Side-chain swaps in a nanobody designed against SpaK

The target is the subtilin biosynthesis sensor protein SpaK from unclassified Lachnospiraceae, possibly a single domain of it.

Target sequence: MFKSIDETDKFSYEDCVLTGIEKAEDGLIMDVEALIVRDNNSQNTNFTESYAGPTAIKFVDGKITDIVKAGFKYYDADGRLIKEVPDEPVVKPQWESLIKTFDGNYLPALDKGDGRYTVEIEMSEDDGTQGNSYLLTIEASGVVITWDRYLNRVGR

Starting nanobody, numbered sequentially along the chain: QVQLQESGGGSVQPGGSLTLSCAASGYTSGIHRMGWFRQAPGKENEGVAAILRGSGATTYADSVKGRFTISRDNAKDTVYLRMNSLKPEDTAIYYCASRFSRLRGSSIEIYWGQGTQVTVSS

In silico complex, binder last:
């Protein structure tokens, strides 16, 4: 078992698929697949970026404190901003039903701030390139990421 | 600055085939996926197909499944849309788009190309 502690910036989430979200007594657990372990991660002895097998991301004492439907900035072929859609809050009564829809969708970003984390969930069942994304804010004391095996090296 | 250049559009008869290309440049990292949209006259934009940059996983609109194939050549930073069994209702301007994930509190950014016309008529 590989165990990475507080190294969320030493993974790549570009292909990451969420396979489950679980509340535990001592935190919040997100199960994922296709997580990439960067070559500078403390648990990566392969000296190259590698896919992890099934992975658990545990937010220690983690609690979801906010959910927003992510906005977008659209740019034309000349690089001009042509449309901006703002973030929209998701009201708390809707959180439980929304979270149940996340299984099997993408987790393309996890970002650490001061005492909190932001997780992007991108819905894969939308029209492909403009699917809805949701941003989860999670307050947690730390993040522990565990996997049992590596799959294959990342082809870049 | 991200730039997308489409090519390969044109006119074909029903049942014909075309392959579109989209070459990407001016980016460093962060592209999550690339894909194709289309807009027919008087209609809203419709997503057509998308491909993840890393894994190569694909998605398709129901209206094109089995007829269209998206593929990529990462060495050339190019995605392709092979369109077979074309129908008049496939007539549209086809736009390449790239989507970046949201990192470090930045907005989700979507970049569009200029579009290429596909016309399917007798």
């Amino acid at each position: 078992m590989f165990k990475s502690i507080d190294e969320t910036d030493k993974f790549s989430y570009e292909d990451c698929v969420l396979t489950g979200i679980e509340k535990a007594e001592d935190g919040l657990i997100m199960d994922v697949e296709a997580l990439i372990v960067r070559d500078n991660n403390s648990q990566n002895t392969n000296f190259t970026e590698s896919y992890a097998g099934p992975t658990a991301i545990k937010f220690v004492d983690g609690k979801i404190t906010d959910i927003v439907k992510a906005g977008f900035k659209y740019y034309d072929a000349d690089g001009r901003l042509i449309k901006e859609v703002p973030d929209e809050p998701v009201v708390k009564p809707q959180w439980e039903s929304l979270i149940k829809t996340f299984d099997g969708n993408y987790l393309p970003a996890l970002d650490k701030g001061d005492g909190r984390y932001t997780v992007e969930i991108e819905m894969s069942e939308d029209d492909g390139t403009q699917g809805n994304s949701y941003l989860l804010t999670i307050e947690a004391s730390g993040v522990v990421i565990t996997w049992d095996r590596y799959l294959n090296r990342v082809g870049r | 600055q991200v730039q997308l250049q489409e090519s390969g559009g044109g006119s074909v008869q029903p049942g014909g085939s075309l392959t579109l290309s989209c070459a990407a440049s001016g980016y460093t990292s962060g592209i999550h996926r690339m894909g194709w949209f289309r807009q027919a006259p008087g209609k809203e934009n419709e997503g057509v197909a998308a491909i993840l940059r890393g894994s190569g996983a694909t998605t398709y609109a129901d209206s094109v499944k089995g007829r269209f194939t998206i593929s990529r050549d990462n060495a050339k930073d190019t995605v392709y849309l092979r369109m077979n069994s074309l129908k008049p209702e496939d007539t549209a301007i086809y736009y390449c788009a790239s989507r970046f994930s949201r990192l470090r509190g930045s907005s989700i950014e979507i970049y569009w190309g200029q579009g290429t016309q596909v016309t399917v008529s007798s």

All structures and binding effects described here are predicted by computation and have not been measured in a laboratory.

Step 1 applies R99L + I108T + Y111K to CDR3 of the starting design, which serves as the template. Arg99 forms salt bridges with the target's Glu120 and Glu122 and hydrogen-bonds to Gly131 and Ser133, Ile108 packs against target Ala70 and Phe72, and Tyr111 rests on target Tyr75. The variant ranks far lower and is dropped. No reliable binding mode emerges, so the loss cannot be traced to one swap.

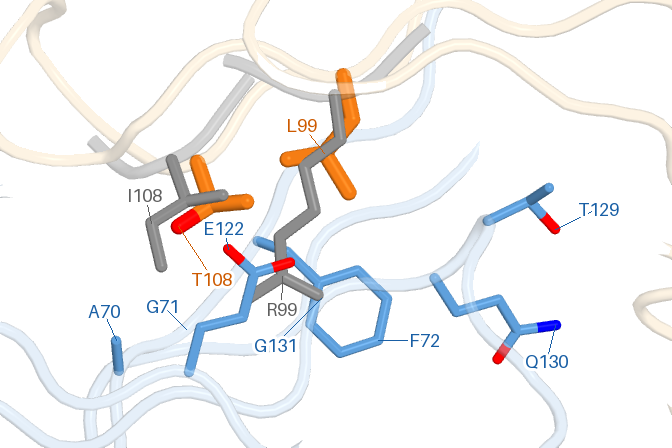
R99L + I108T near target Phe72 and Glu122, with old side chains in gray, new ones in orange and target residues in blue. Each close-up shows one of several predicted models, with close polar atoms joined by dashes; the text follows the consensus of the predictions, so the two can differ.

Step 2 is L52M + I108H. Leu52, in CDR2, contacts the target's Tyr106, while Ile108 adds a backbone hydrogen bond with target Lys73 to its packing. The predicted effect is strongly negative, and the template stays. Met52 still reaches Tyr106, but His108 keeps only the backbone bond. Lost hydrophobic contact with Ala70 and Phe72 is the likelier cause.

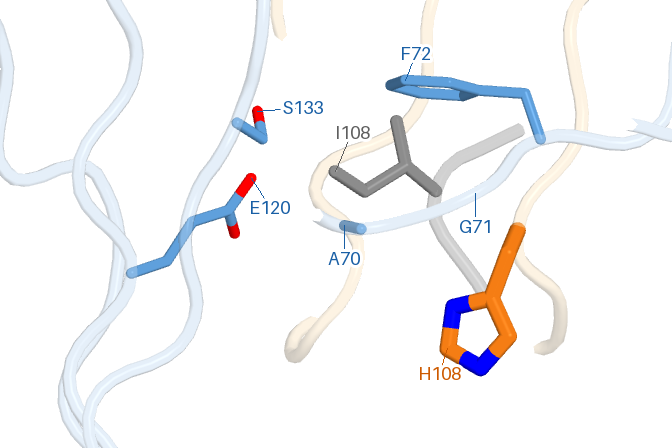
I108H beside target Ala70, Gly71 and Phe72.

Step 3, S101A, removes the hydroxyl from a CDR3 residue lying against the target's Pro108. The swap is predicted to be neutral and is not kept. Ala101 only grazes target Pro108 and Glu120, suggesting that the serine contributes little.

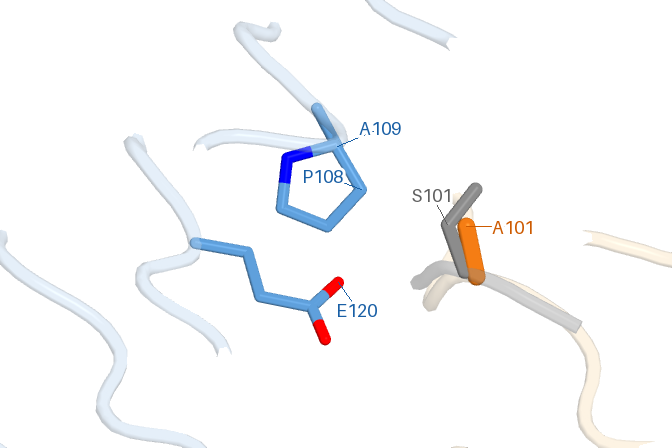
S101A with target Pro108, Ala109 and Glu120.

Step 4 combines H32F + S55A + R99D. His32, in CDR1, hydrogen-bonds to the target's Glu122 and Glu14 backbone and packs on Tyr106 and Pro108. Ser55, in CDR2, bonds through its backbone to target Asp15, and Arg99 pairs with the target's glutamates. This design ranks far below the template and is discarded. Phe32 merely leans on Glu122, Ala55 hardly reaches Asp15, and Asp99 puts a negative charge beside Glu122. Repulsion and lost polar bonds probably both contribute.

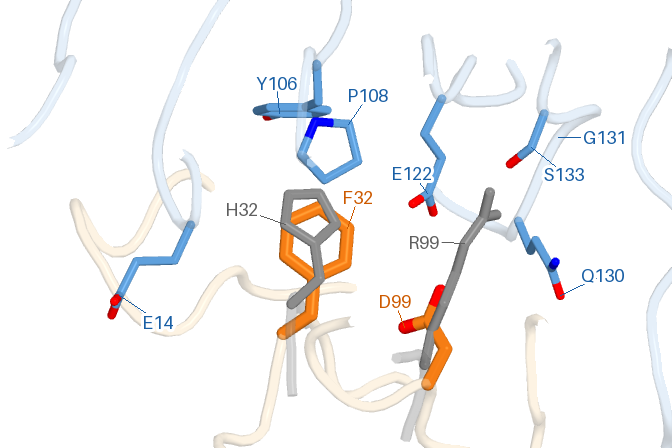
R99D + H32F around target Glu14, Pro108 and Glu122.

Step 5 makes S55T + Y111L, at residues touching the target's Asp15 and Tyr75, respectively. The ranking is essentially unchanged, as is the template. Thr55 loses the bond to Asp15, while Leu111 still packs on Tyr75. Neither that bond nor an aromatic ring at binder position 111 seems essential.

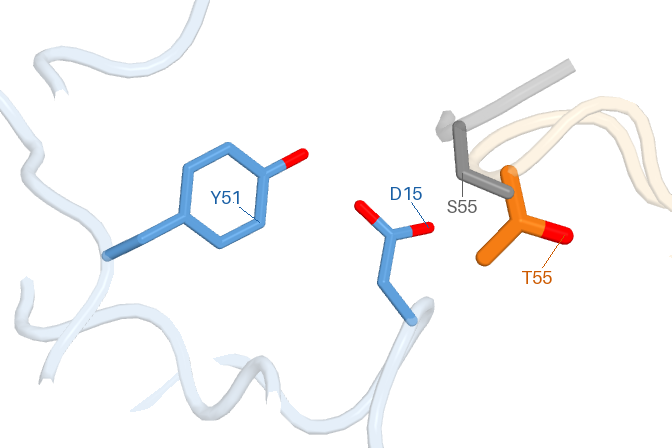
S55T near target Asp15 and Tyr51.

Step 6 introduces H32R + A97Y. His32 hydrogen-bonds to target Glu14 and Glu122, whereas Ala97, at the base of CDR3, has no persistent contact. The pair ranks higher and becomes the template. Arg32 retains the Glu14 bond and Pro108 packing and forms a salt bridge with Glu122, while Tyr97 brushes target Thr129. A positive charge plausibly suits this acidic patch, although the step does not separate the two swaps.

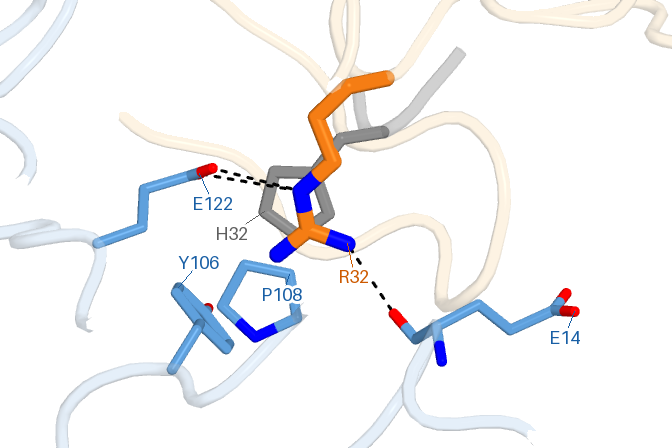
H32R among target Glu14, Tyr106, Pro108 and Glu122.

Step 7 tests L52W + Y97F + I108T. Leu52 packs on target Tyr106, Tyr97 lies at the edge of target Thr129, and Ile108 covers target Ala70 and Phe72. The combination is predicted to be deleterious and is set aside. Trp52 adds contacts with target Ser124 and Glu122, and Phe97 meets target Gly128. Thr108 keeps its backbone bonds and Phe72 but loses Ala70, and the binder's Arg99 loses its bond to target Gly131. These losses may outweigh the gains, but no single cause stands out.

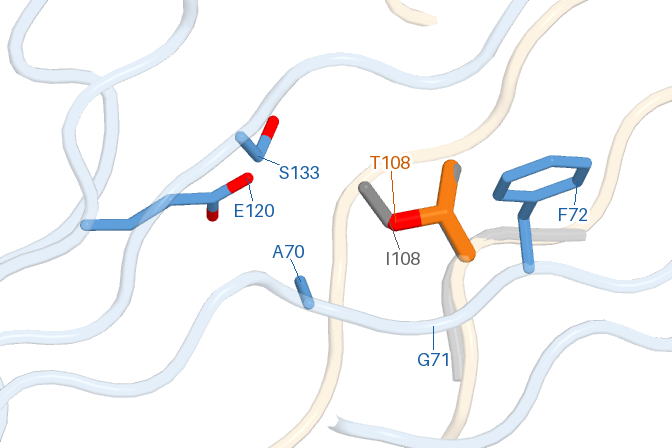
I108T next to target Ala70, Gly71 and Phe72.

Step 8 is R102K + L103Y, in CDR3. Arg102 forms a salt bridge with the target's Asp87 and packs on Leu135, while Leu103 scarcely touches target Asp111. The predicted effect is negligible, so neither swap is retained. Lys102 only skims target Glu120, and Tyr103 makes no lasting contact. The Asp87 salt bridge therefore appears dispensable.

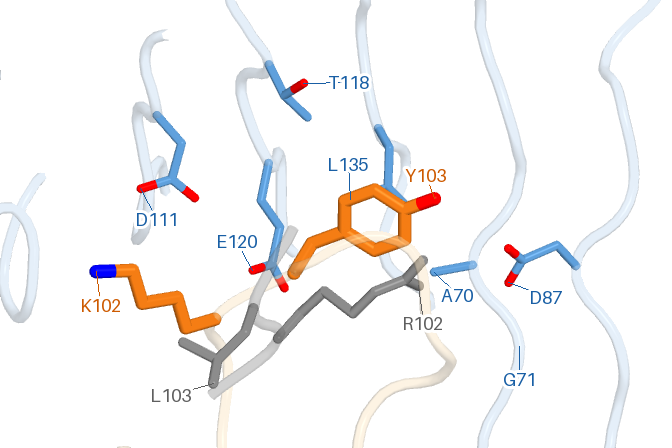
R102K + L103Y with target Asp87, Asp111, Glu120 and Leu135.

Step 9, R32S + Y111I, replaces the arginine that engages target Glu14, Pro108 and Glu122 and the tyrosine on target Tyr75. The variant ranks level with the template, which remains in place. Ser32 still touches Pro108 and hydrogen-bonds to Glu122, and Ile111 preserves the Tyr75 packing. The binder's Arg33 also gains contacts with target Met123 and Gln130. A hydrogen bond to Glu122 may thus be enough at position 32, at least with these adjustments.

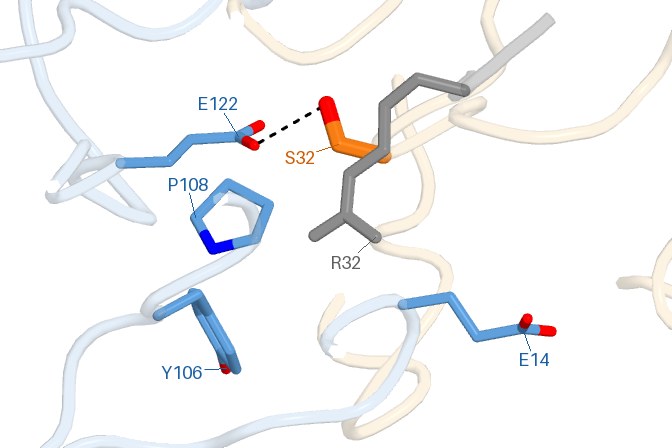
R32S facing target Glu14, Pro108 and Glu122.

Step 10 makes R99P + Y111F. In this template Arg99 pairs with target Glu122 and hydrogen-bonds to Gly131 and Ser133, and Tyr111 lies on target Tyr75. The predicted effect is negative, and the pair is dropped. Phe111 keeps its contact, but Pro99 only packs on target Gln130. The binder's Arg32 gains a salt bridge with target Glu120 and releases Glu14. Proline, which has no charge or hydrogen-bond donor and constrains the backbone, is the more probable cause.

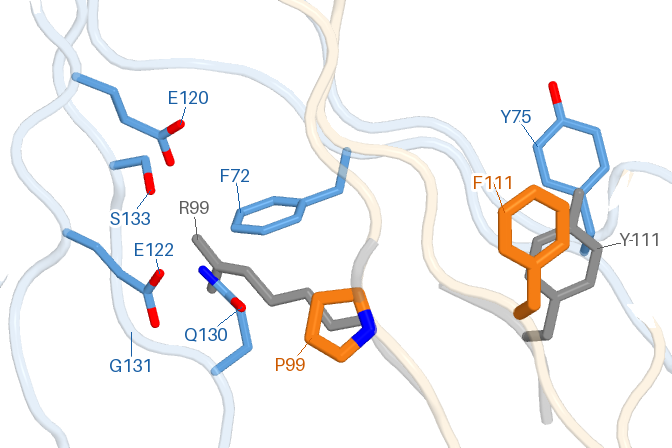
R99P + Y111F with target Tyr75, Glu122, Gln130 and Ser133.

Step 11 pairs R32V + T59A. Arg32 bonds to the target's Glu14 and Glu122, while Thr59, in CDR2, barely reaches target Gly128. The design ranks lower and is not carried forward. Ala59 remains peripheral, and Val32 retains only the contact with target Pro108. A nonpolar side chain cannot hydrogen-bond to Glu122, which likely explains the decline.

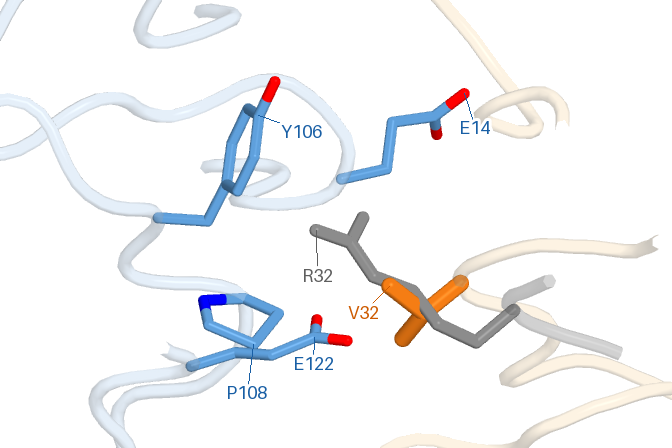
R32V beside target Pro108 and Glu122.

Step 12 applies S55N + R99P, at the serine whose backbone bonds to target Asp15 and the arginine linked to target Glu122, Gly131 and Ser133. The pair is predicted to be strongly deleterious, leaving the template as it is. Asn55 keeps the Asp15 bond, whereas Pro99 again trades the arginine's polar network for packing on target Gln130. That loss is the likely cause, though the contacts do not explain why the drop exceeds that in step 10.

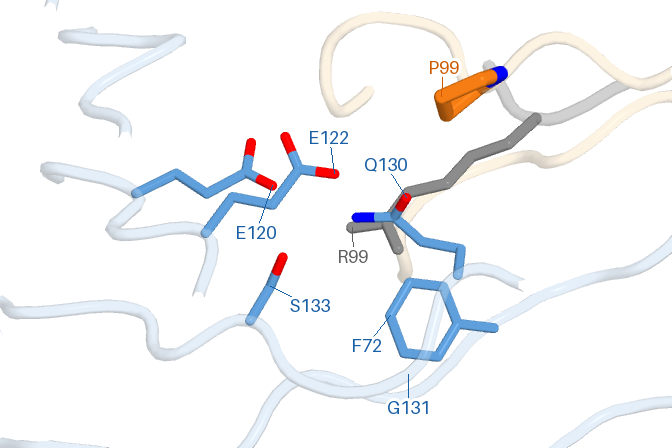
R99P near target Glu122, Gln130, Gly131 and Ser133.

Step 13 is the single swap R32Q, at the residue contacting target Glu14, Pro108 and Glu122. It ranks below the template and is rejected. Although polar, Gln32 bonds to neither glutamate and only packs on Pro108. Taken with the serine and valine variants, this suggests that position 32 needs an actual bond to Glu122, and that polarity alone is insufficient.

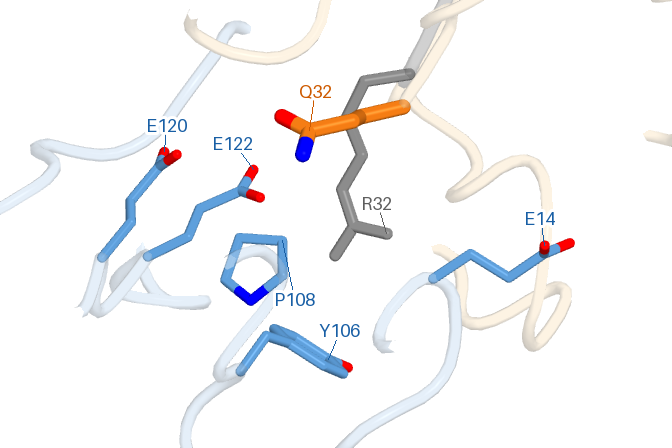
R32Q with target Glu14, Pro108, Glu120 and Glu122.

Step 14, R102Y, replaces the arginine that contacts the target's Asp87 and Leu135. The swap is predicted to be beneficial and enters the template. Tyr102 gives up the salt bridge but packs across target Asp111, Thr118, Glu120 and Leu135, and its backbone hydrogen-bonds to Glu120. The broad ring probably covers this strand surface better than a flexible arginine or lysine does.

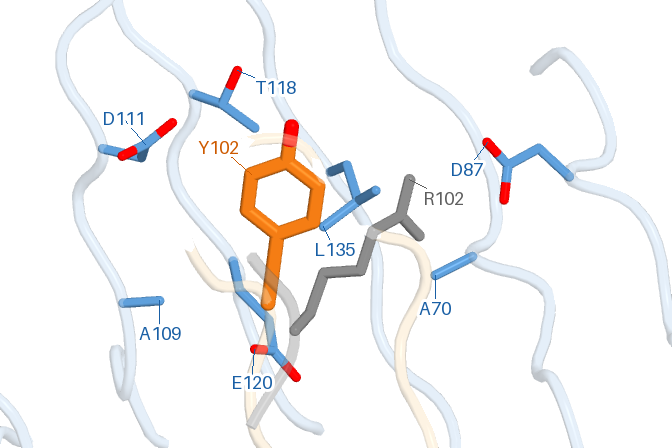
R102Y among target Asp111, Thr118, Glu120 and Leu135.

Step 15 combines G54T + G105D + S107G. Gly54, in CDR2, is in marginal contact with target Glu14 and Asp15. In CDR3, Gly105 grazes target Asp111 and Ser107 packs on target Lys73. The predicted effect is positive, and all three swaps are carried forward. Thr54 packs on Glu14 and hydrogen-bonds to its backbone and to Asp15. Asp105 just reaches Lys73, and Gly107 has no stable contact. The binder's Arg104 and Ser106 gain bonds to target Lys112 and Lys73, respectively, while Ser55 loses its bond to Asp15. The gain could come from either loop.

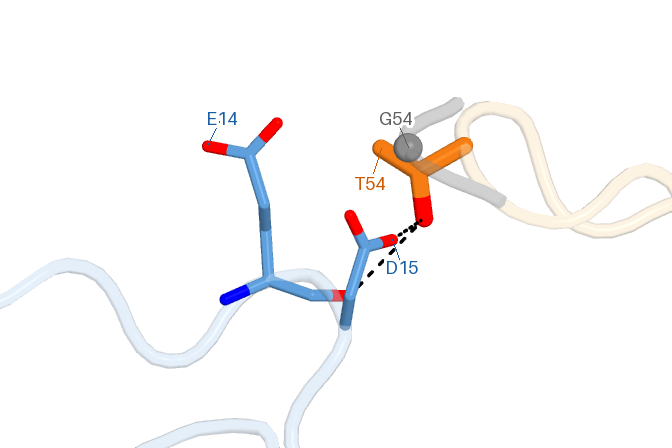
G54T against target Glu14 and Asp15.

Step 16 tests R33G + D105G + Y111R. Arg33, in CDR1, forms a salt bridge with the target's Glu122 and both packs on and hydrogen-bonds to Gln130. Asp105 lies near target Lys73, and Tyr111 rests on target Tyr75. The variant ranks far lower and is discarded. The complex cannot be modelled with confidence. Removal of Arg33 is a plausible cause, but a charge at position 111, also present in step 1, may contribute.

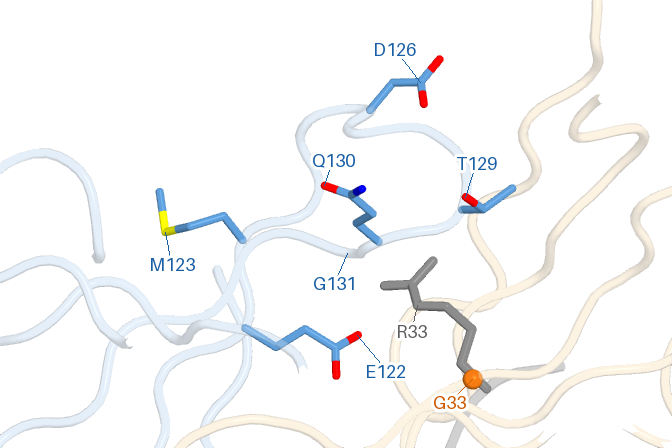
R33G near target Glu122, Gln130 and Gly131.

Step 17 is R104S. Arg104, in CDR3, packs on and forms a salt bridge with target Asp111, and hydrogen-bonds to the backbone of target Lys112. The swap is predicted to be neutral, and the template keeps its arginine. Ser104 makes a hydrogen bond to Asp111, so neither length nor charge seems necessary here.

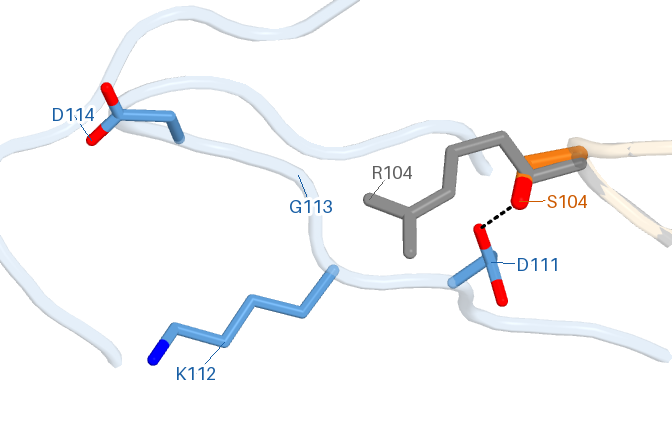
R104S with target Asp111 and Lys112.

Step 18 makes T54F + R104K. Thr54 hydrogen-bonds to target Glu14 and Asp15, and Arg104 to target Asp111 and Lys112. The ranking barely moves, and the template stands. Phe54 and Lys104 simply pack on Glu14 and Asp111, respectively. The lost polar bonds apparently matter little or are offset by packing, which cautions against crediting the Thr54 hydrogen bonds for step 15.

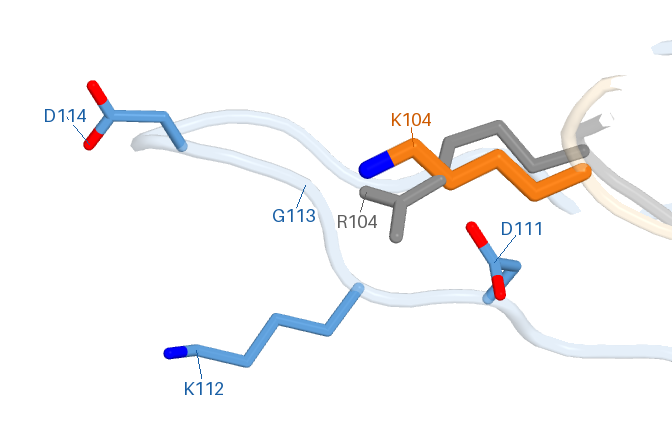
R104K beside target Asp111 and Lys112.

The best design overall is the template from step 15, carrying H32R + G54T + A97Y + R102Y + G105D + S107G. It ranks far higher than the starting nanobody, and its interface is predicted with confidence.

Final sequence: QVQLQESGGGSVQPGGSLTLSCAASGYTSGIRRMGWFRQAPGKENEGVAAILRTSGATTYADSVKGRFTISRDNAKDTVYLRMNSLKPEDTAIYYCYSRFSYLRDSGIEIYWGQGTQVTVSS

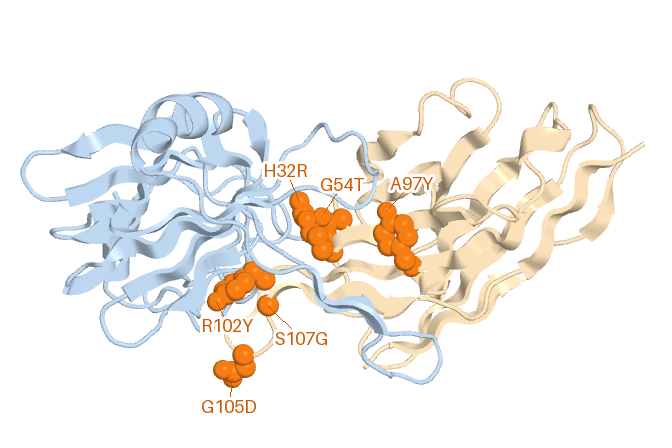
The whole final complex, with the target in pale blue, the binder in pale orange and side chains that differ from the start as orange spheres.

The predictions favor a binder that meets the target's acidic Glu120 and Glu122 with positive charges and hydrogen-bond donors. Arg99 and Arg33 appear central: every variant lacking either ranks lower, although neither is swapped alone. Position 32 favors a side chain that bonds to Glu122, with arginine in the best design and serine tolerated. At position 102, tyrosine spread over target Thr118 and Leu135 gives the only gain attributable to a single swap.

The other main contact is the target's strand from Phe72 to Tyr75, where binder residues 108, 110 and 112 pair backbone to backbone with the target and pack against its aromatic rings. Here the predictions favor keeping isoleucine at 108 and a hydrophobic residue at 111, where tyrosine, leucine and isoleucine all serve. Positions 54, 55, 101, 103 and 104 appear more permissive. The choices to avoid, mostly inferred from combined swaps, are aspartate, proline or leucine at 99, glycine at 33, glutamine or nonpolar residues at 32, polar residues at 108 and possibly a positive charge at 111.